# An antibody against a helix-and-loop patch of a ribonuclease

The binder covered a compact surface on a ribonuclease from Sulfolobaceae, where a helix bearing two glutamates ran into a short loop of glycines, hydrophobic residues and another glutamate.

Target sequence: MECKCLDSDILIDFLRGKEKAVKYIESVRGSSRIVTTVINVFELYYGALKYNKDVEKLDEFLQSVEILPFTVSEAKKAAEIEVDLENRGEVIGLKDVLISSIALNNNCTIVTGNVKHFERIQGVKVENWK

Starting antibody Fv: VH: DVQLQESGPSLVKPSQTLSLTCSVTGDSISDNYWSWIRKFPGNRLEYMGYVNRYGYGTYNPSLKSRISITRDTSKNQYYLDLNSVTTEDTATYYCANLSLDYWGQGTLVTVSA VL: DIVLTQSPATLSVTPGNSVSLSCRASQSVEYYLHWYQQKSHESPRLLIKAASQLMSGIPSRFSGSGSGTDFTLSINSVETEDFGMYFCQQSNKGKWTFGGGTKLEIK

Heavy-chain residues carry the prefix H:, light-chain residues L:, and target residues no prefix; numbering is sequential along each chain. Every structure and binding effect described here was computed, not measured. A script made each candidate by swapping residues in the current lead, the best design so far.

## The heavy chain around Glu82

The first candidate combined H:R53N and H:Y54N in CDR-H2. H:Arg53 had formed a salt bridge with Glu82, hydrogen-bonded to the Ile92 backbone and rested against Leu94, while H:Tyr54 had lain against Glu82 and hydrogen-bonded to it. All told, the variant was predicted to bind far more weakly. No reliable pose emerged. Two short, neutral amides probably could not span the same distances, though neither swap could be blamed alone.

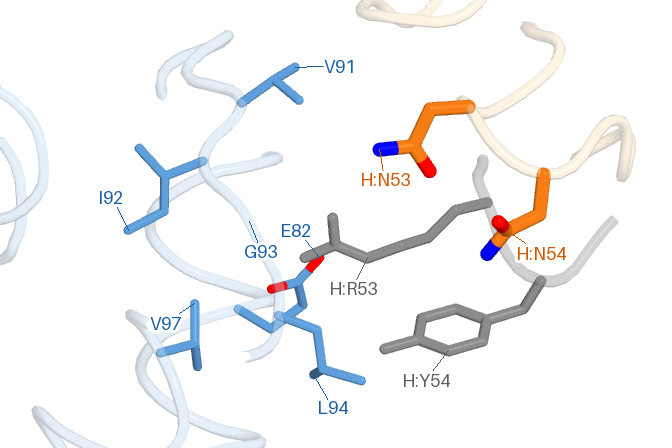
H:R53N and H:Y54N near Glu82, Ile92 and Leu94, with old side chains gray, new ones orange and target residues blue. The close-ups each come from a single predicted structure, whose polar contacts are dashed; the description keeps to bonds found in a majority of the models.

Next, H:R53H replaced the same arginine, and H:Y33F altered a CDR-H1 tyrosine that had hydrogen-bonded to Glu82 and Glu86 while leaning on Glu86 and Val91. For this variant, predicted binding deteriorated sharply. Its placement was uncertain, but removing both a hydroxyl and a dependable positive charge plausibly left the glutamates short of partners.

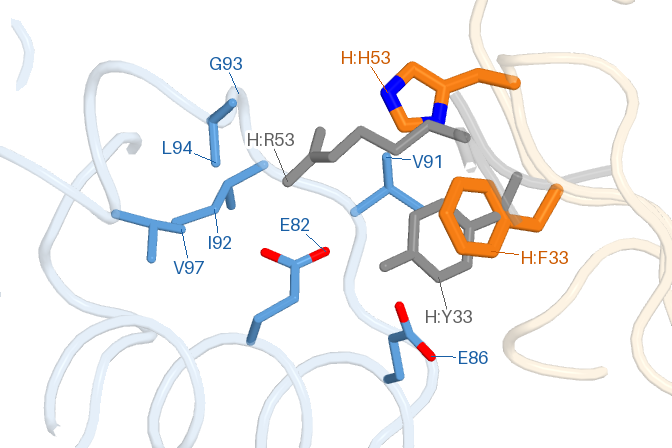
H:Y33F and H:R53H beside Glu82, Glu86, Val91 and Leu94.

## From Glu86 into the target loop

H:L98N changed a CDR-H3 leucine lying against Gly89 and Val91, and the accompanying L:Y32F changed a CDR-L1 tyrosine that had touched Arg88 and hydrogen-bonded to it. Modelled binding went down. H:Asn98 reached only Val91, while L:Phe32 contacted Arg88 and Glu90 without the hydrogen bond. Either poorer coverage of the loop or the missing bond could have been responsible.

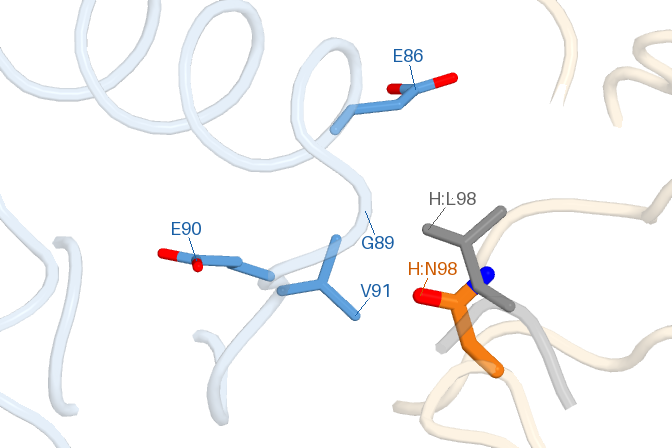
H:L98N opposite Glu86, Gly89, Glu90 and Val91.

H:Y50F took the hydroxyl from a CDR-H2 tyrosine that had met Glu86 through both packing and a hydrogen bond. The computed binding call was essentially no change, and the swap was not kept. The ring still touched Glu86, but the hydrogen bond disappeared, as did a salt bridge between the framework residue L:Lys49 and Glu90. Neither interaction seemed essential here.

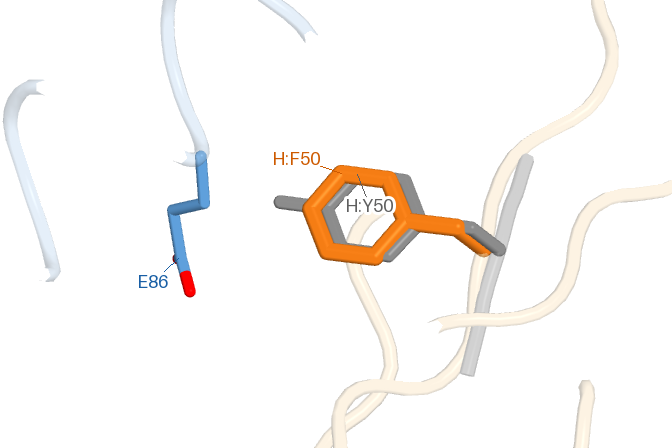
H:Y50F next to Glu86.

L:Y32K and L:S91N altered two partners of Arg88: the CDR-L1 tyrosine and a CDR-L3 serine that had hydrogen-bonded to its backbone. This candidate roughly matched the current lead in predicted binding and was set aside. L:Lys32 still lay against Arg88 and L:Asn91 preserved the backbone bond, suggesting that this edge accepted varied side chains.

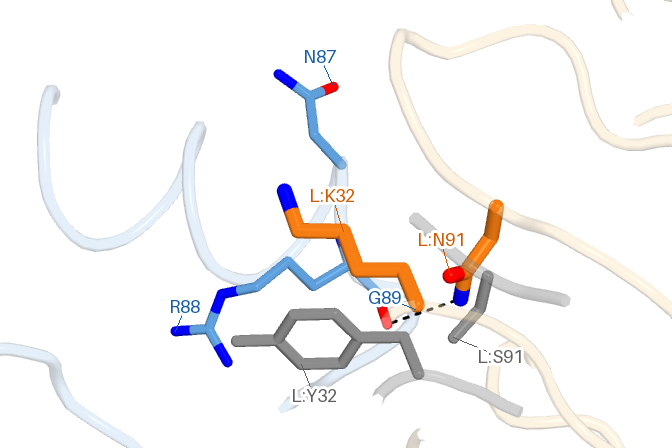
L:Y32K and L:S91N near Asn87, Arg88 and Gly89.

## The partners of the helix glutamates

Another candidate paired H:Y33F with H:R53L, changing the tyrosine that bridged Glu82 and Glu86 and the arginine that reached Glu82, Ile92 and Leu94. All told, it was expected to bind much more weakly. No trustworthy arrangement was found. Leucine might have suited Leu94, but its side chain could supply neither a salt bridge nor a hydrogen bond.

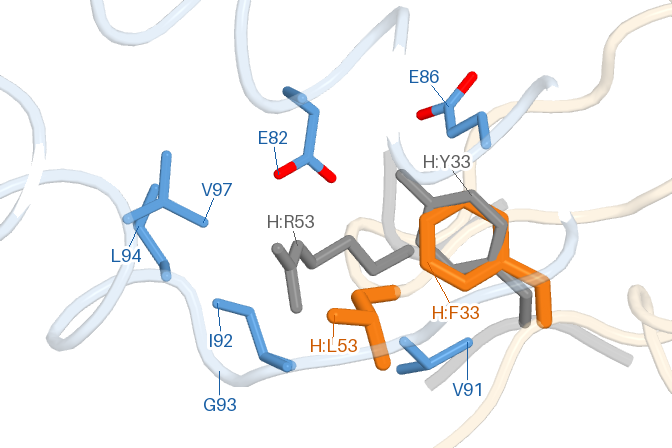
H:Y33F and H:R53L with Glu82, Glu86, Ile92 and Leu94.

H:R53W changed only that arginine, the salt-bridge partner of Glu82. For this variant, predicted binding deteriorated severely. The complex could not be placed with confidence, so this one swap was enough to upset the model. The rigid, uncharged indole was probably a poor substitute for a flexible cation able to reach both an acid and a backbone carbonyl.

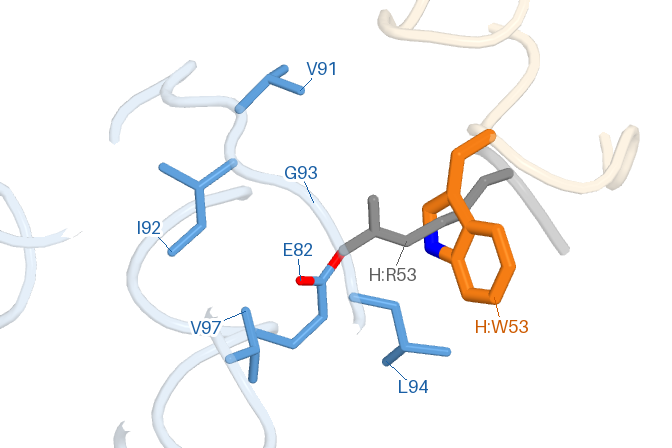
H:R53W facing Glu82, Ile92 and Leu94.

H:Y54D put an aspartate where the tyrosine had covered Glu82 and hydrogen-bonded to it. Computed binding went down steeply. Without a dependable pose, the new contacts were unknown. Likely causes were the loss of the ring and repulsion between the new carboxylate and Glu82.

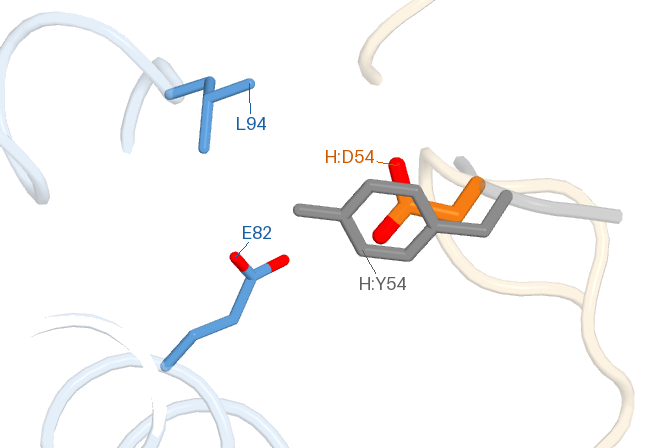
H:Y54D laid onto the earlier design's pose, near Glu82 and Leu94.

H:Y33K replaced the tyrosine contacting Glu82, Glu86 and Val91. The binder carrying it underperformed the current lead in predicted binding. Yet H:Lys33 formed salt bridges with both glutamates and still touched Glu86 and Val91, and H:Asn52 gained a hydrogen bond to Glu86. These contacts did not explain the loss. Possibly, stripping water from a flexible, charged side chain and fixing it in place cost more than the bridges returned.

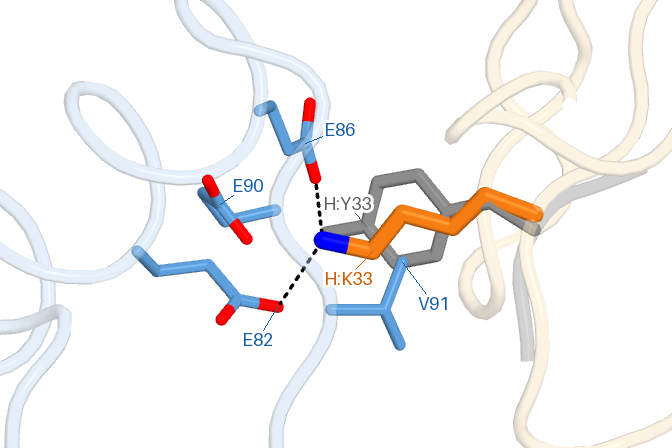
H:Y33K among Glu82, Glu86, Glu90 and Val91.

H:R53T came with L:W96T, replacing both the arginine at Glu82 and a CDR-L3 tryptophan that had hydrogen-bonded to the Asn87 backbone and covered Gly89. The predicted binding call was a large loss. The pose was unresolved. Losing the arginine could have sufficed, so the tryptophan's importance remained unclear.

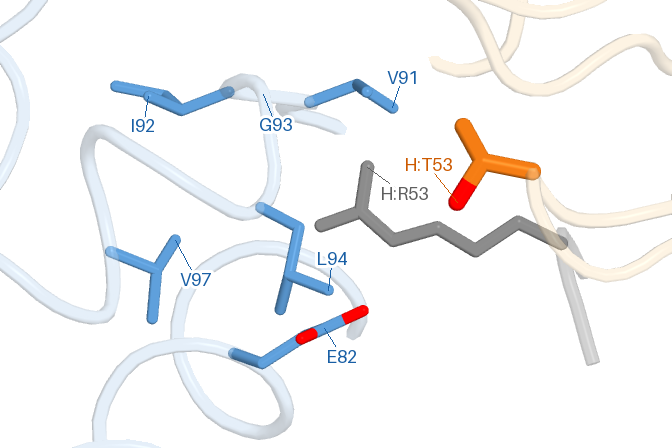
H:R53T near Glu82, Ile92 and Leu94.

## The heavy chain along the target loop

H:L98F and H:S99Q changed neighbours in CDR-H3, where the leucine had contacted Gly89 and Val91 and the serine had only grazed Gly89. All told, the variant was predicted to bind more strongly, and it became the current lead. H:Phe98 spread across Glu86, Gly89, Glu90 and Val91, and H:Gln99 hydrogen-bonded to the Val91 backbone. Elsewhere, H:Asp31 now touched Gly93 and hydrogen-bonded to the Leu94 backbone. Glycine leaves the main chain accessible, which probably suited a flat ring, while glutamine offered more reach than serine. The two contributions were not separated.

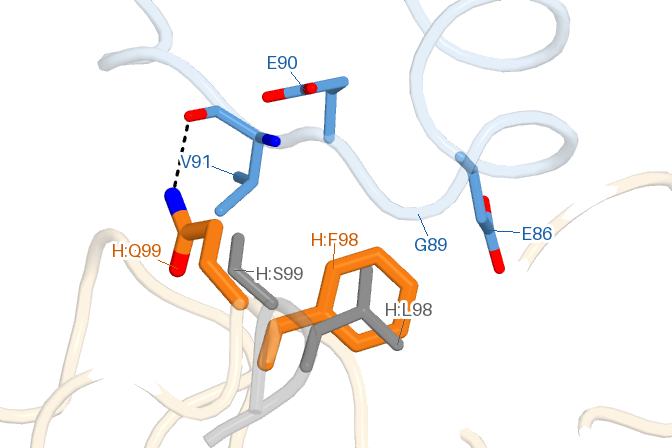
H:L98F and H:S99Q against Glu86, Gly89, Glu90 and Val91.

On this new background, H:R53S shortened the side chain that had engaged Glu82, Ile92 and Leu94. Modelled binding deteriorated greatly, and no convincing pose remained. The added loop contacts apparently could not make up for the arginine.

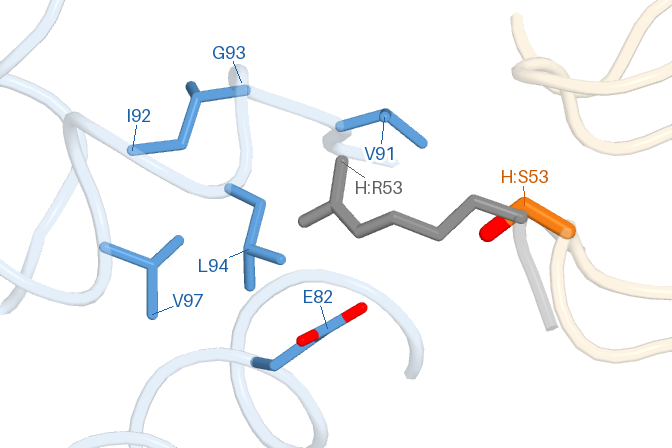
H:R53S beside Glu82, Ile92 and Leu94.

## The light chain beside Arg88

L:Y32N and L:S91H replaced the tyrosine, which by now merely rested against Arg88, and the serine bonded to the Arg88 backbone. Predicted binding went up, and both swaps joined the current lead. L:Asn32 made no lasting target contact, L:His91 settled against Gly89, and L:Lys93 gained a backbone-to-backbone hydrogen bond with Asn87. CDR-L3 may have seated more favorably, although neither swap could claim the credit alone.

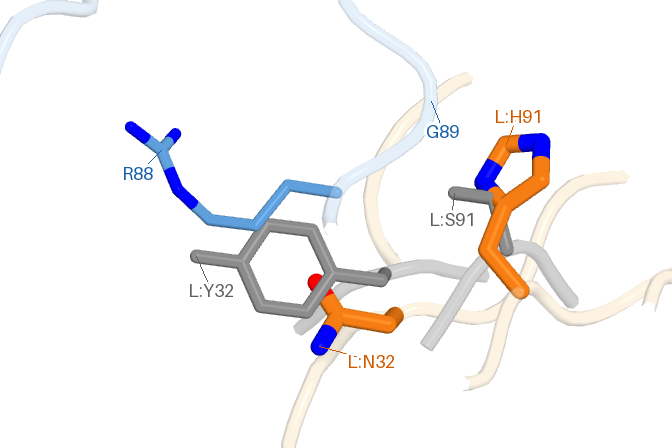
L:Y32N and L:S91H near Arg88 and Gly89.

## The target loop and the interface rim

H:D31E lengthened the CDR-H1 aspartate that met Gly93 and the Leu94 backbone, while H:Y54H changed the ring at Glu82. This candidate fell short of the current lead in computed binding. H:His54 kept both kinds of contact with Glu82, but H:Glu31 only brushed Val91, and the bridge from L:Lys49 to Glu90 vanished. The longer acid perhaps no longer fitted the backbone site, though the smaller ring could also have contributed.

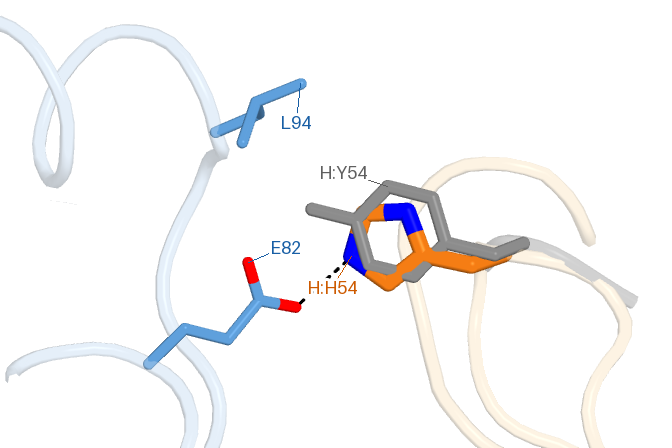
H:Y54H with Glu82 and Leu94.

H:S30A changed a CDR-H1 serine with no persistent target contact. The predicted binding call was no appreciable change, so serine stayed. Alanine likewise made no steady contact, suggesting that the hydroxyl mattered little.

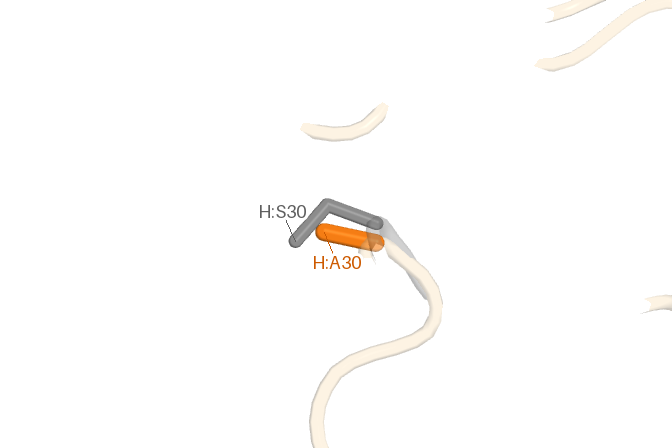
H:S30A, with no target residue close enough to draw.

H:F98L restored leucine where the ring had spanned Glu86 and Gly89 through Val91, and L:K93N changed the residue whose backbone bonded to Asn87. All told, the variant was expected to bind more weakly. H:Leu98 touched only Gly89, whereas L:Asn93 retained the backbone bond. Reduced loop coverage was the likelier cause, although an effect of losing the lysine could not be excluded.

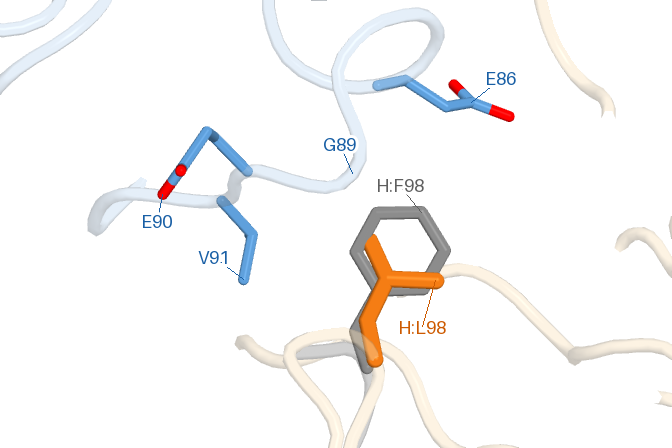
H:F98L opposite Glu86, Gly89, Glu90 and Val91.

H:Y56R replaced a CDR-H2 tyrosine that had no regular contact with the target. For this variant, predicted binding improved, and it became the current lead. The arginine also lacked a steady partner, so contacts did not explain the gain. Longer-range attraction to the acidic patch was one possibility.

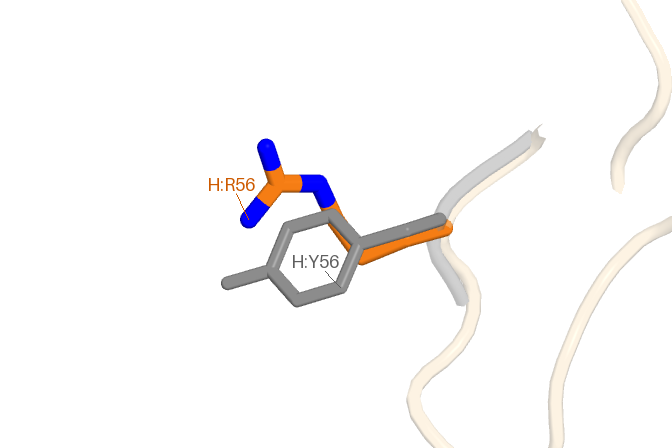
H:Y56R, with no target residue near enough to appear.

## The interface as a whole

The best design carried H:Y56R, H:L98F, H:S99Q, L:Y32N and L:S91H. It was predicted to bind far better than the starting antibody, with a confidently modelled interface.

Final sequence: VH: DVQLQESGPSLVKPSQTLSLTCSVTGDSISDNYWSWIRKFPGNRLEYMGYVNRYGRGTYNPSLKSRISITRDTSKNQYYLDLNSVTTEDTATYYCANFQLDYWGQGTLVTVSA VL: DIVLTQSPATLSVTPGNSVSLSCRASQSVEYNLHWYQQKSHESPRLLIKAASQLMSGIPSRFSGSGSGTDFTLSINSVETEDFGMYFCQQHNKGKWTFGGGTKLEIK

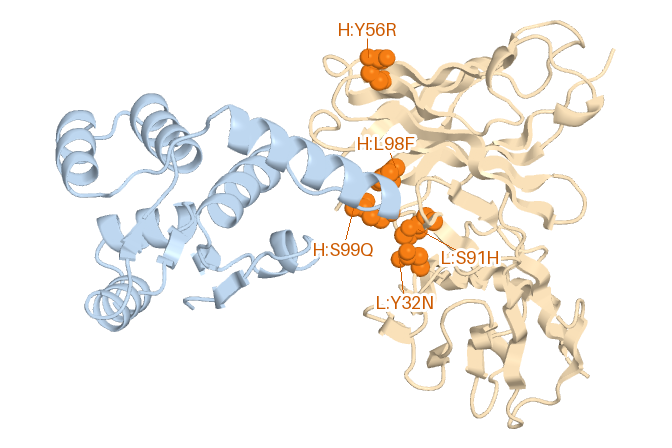
The whole final complex, with the target pale blue, the binder pale orange and side chains that differ from the start as orange spheres.

The predictions favored keeping H:Arg53, with its charge and reach toward Glu82 and the Ile92 backbone, alongside the hydrogen-bonding rings of H:Tyr33 and H:Tyr54. Along the target loop, they favored an aromatic H:Phe98 together with a long, polar H:Gln99, and probably the short H:Asp31 at the Leu94 backbone. The light-chain edge was more tolerant and did best with L:Asn32 and L:His91 together. H:Tyr50 could spare its hydroxyl, and H:Arg56 helped without steady contact.

The predictions disfavored every candidate lacking H:Arg53, an aspartate beside Glu82, and lysine in place of H:Tyr33 despite its extra salt bridges. Less certainly, they also argued against side chains that covered less of the loop than H:Phe98.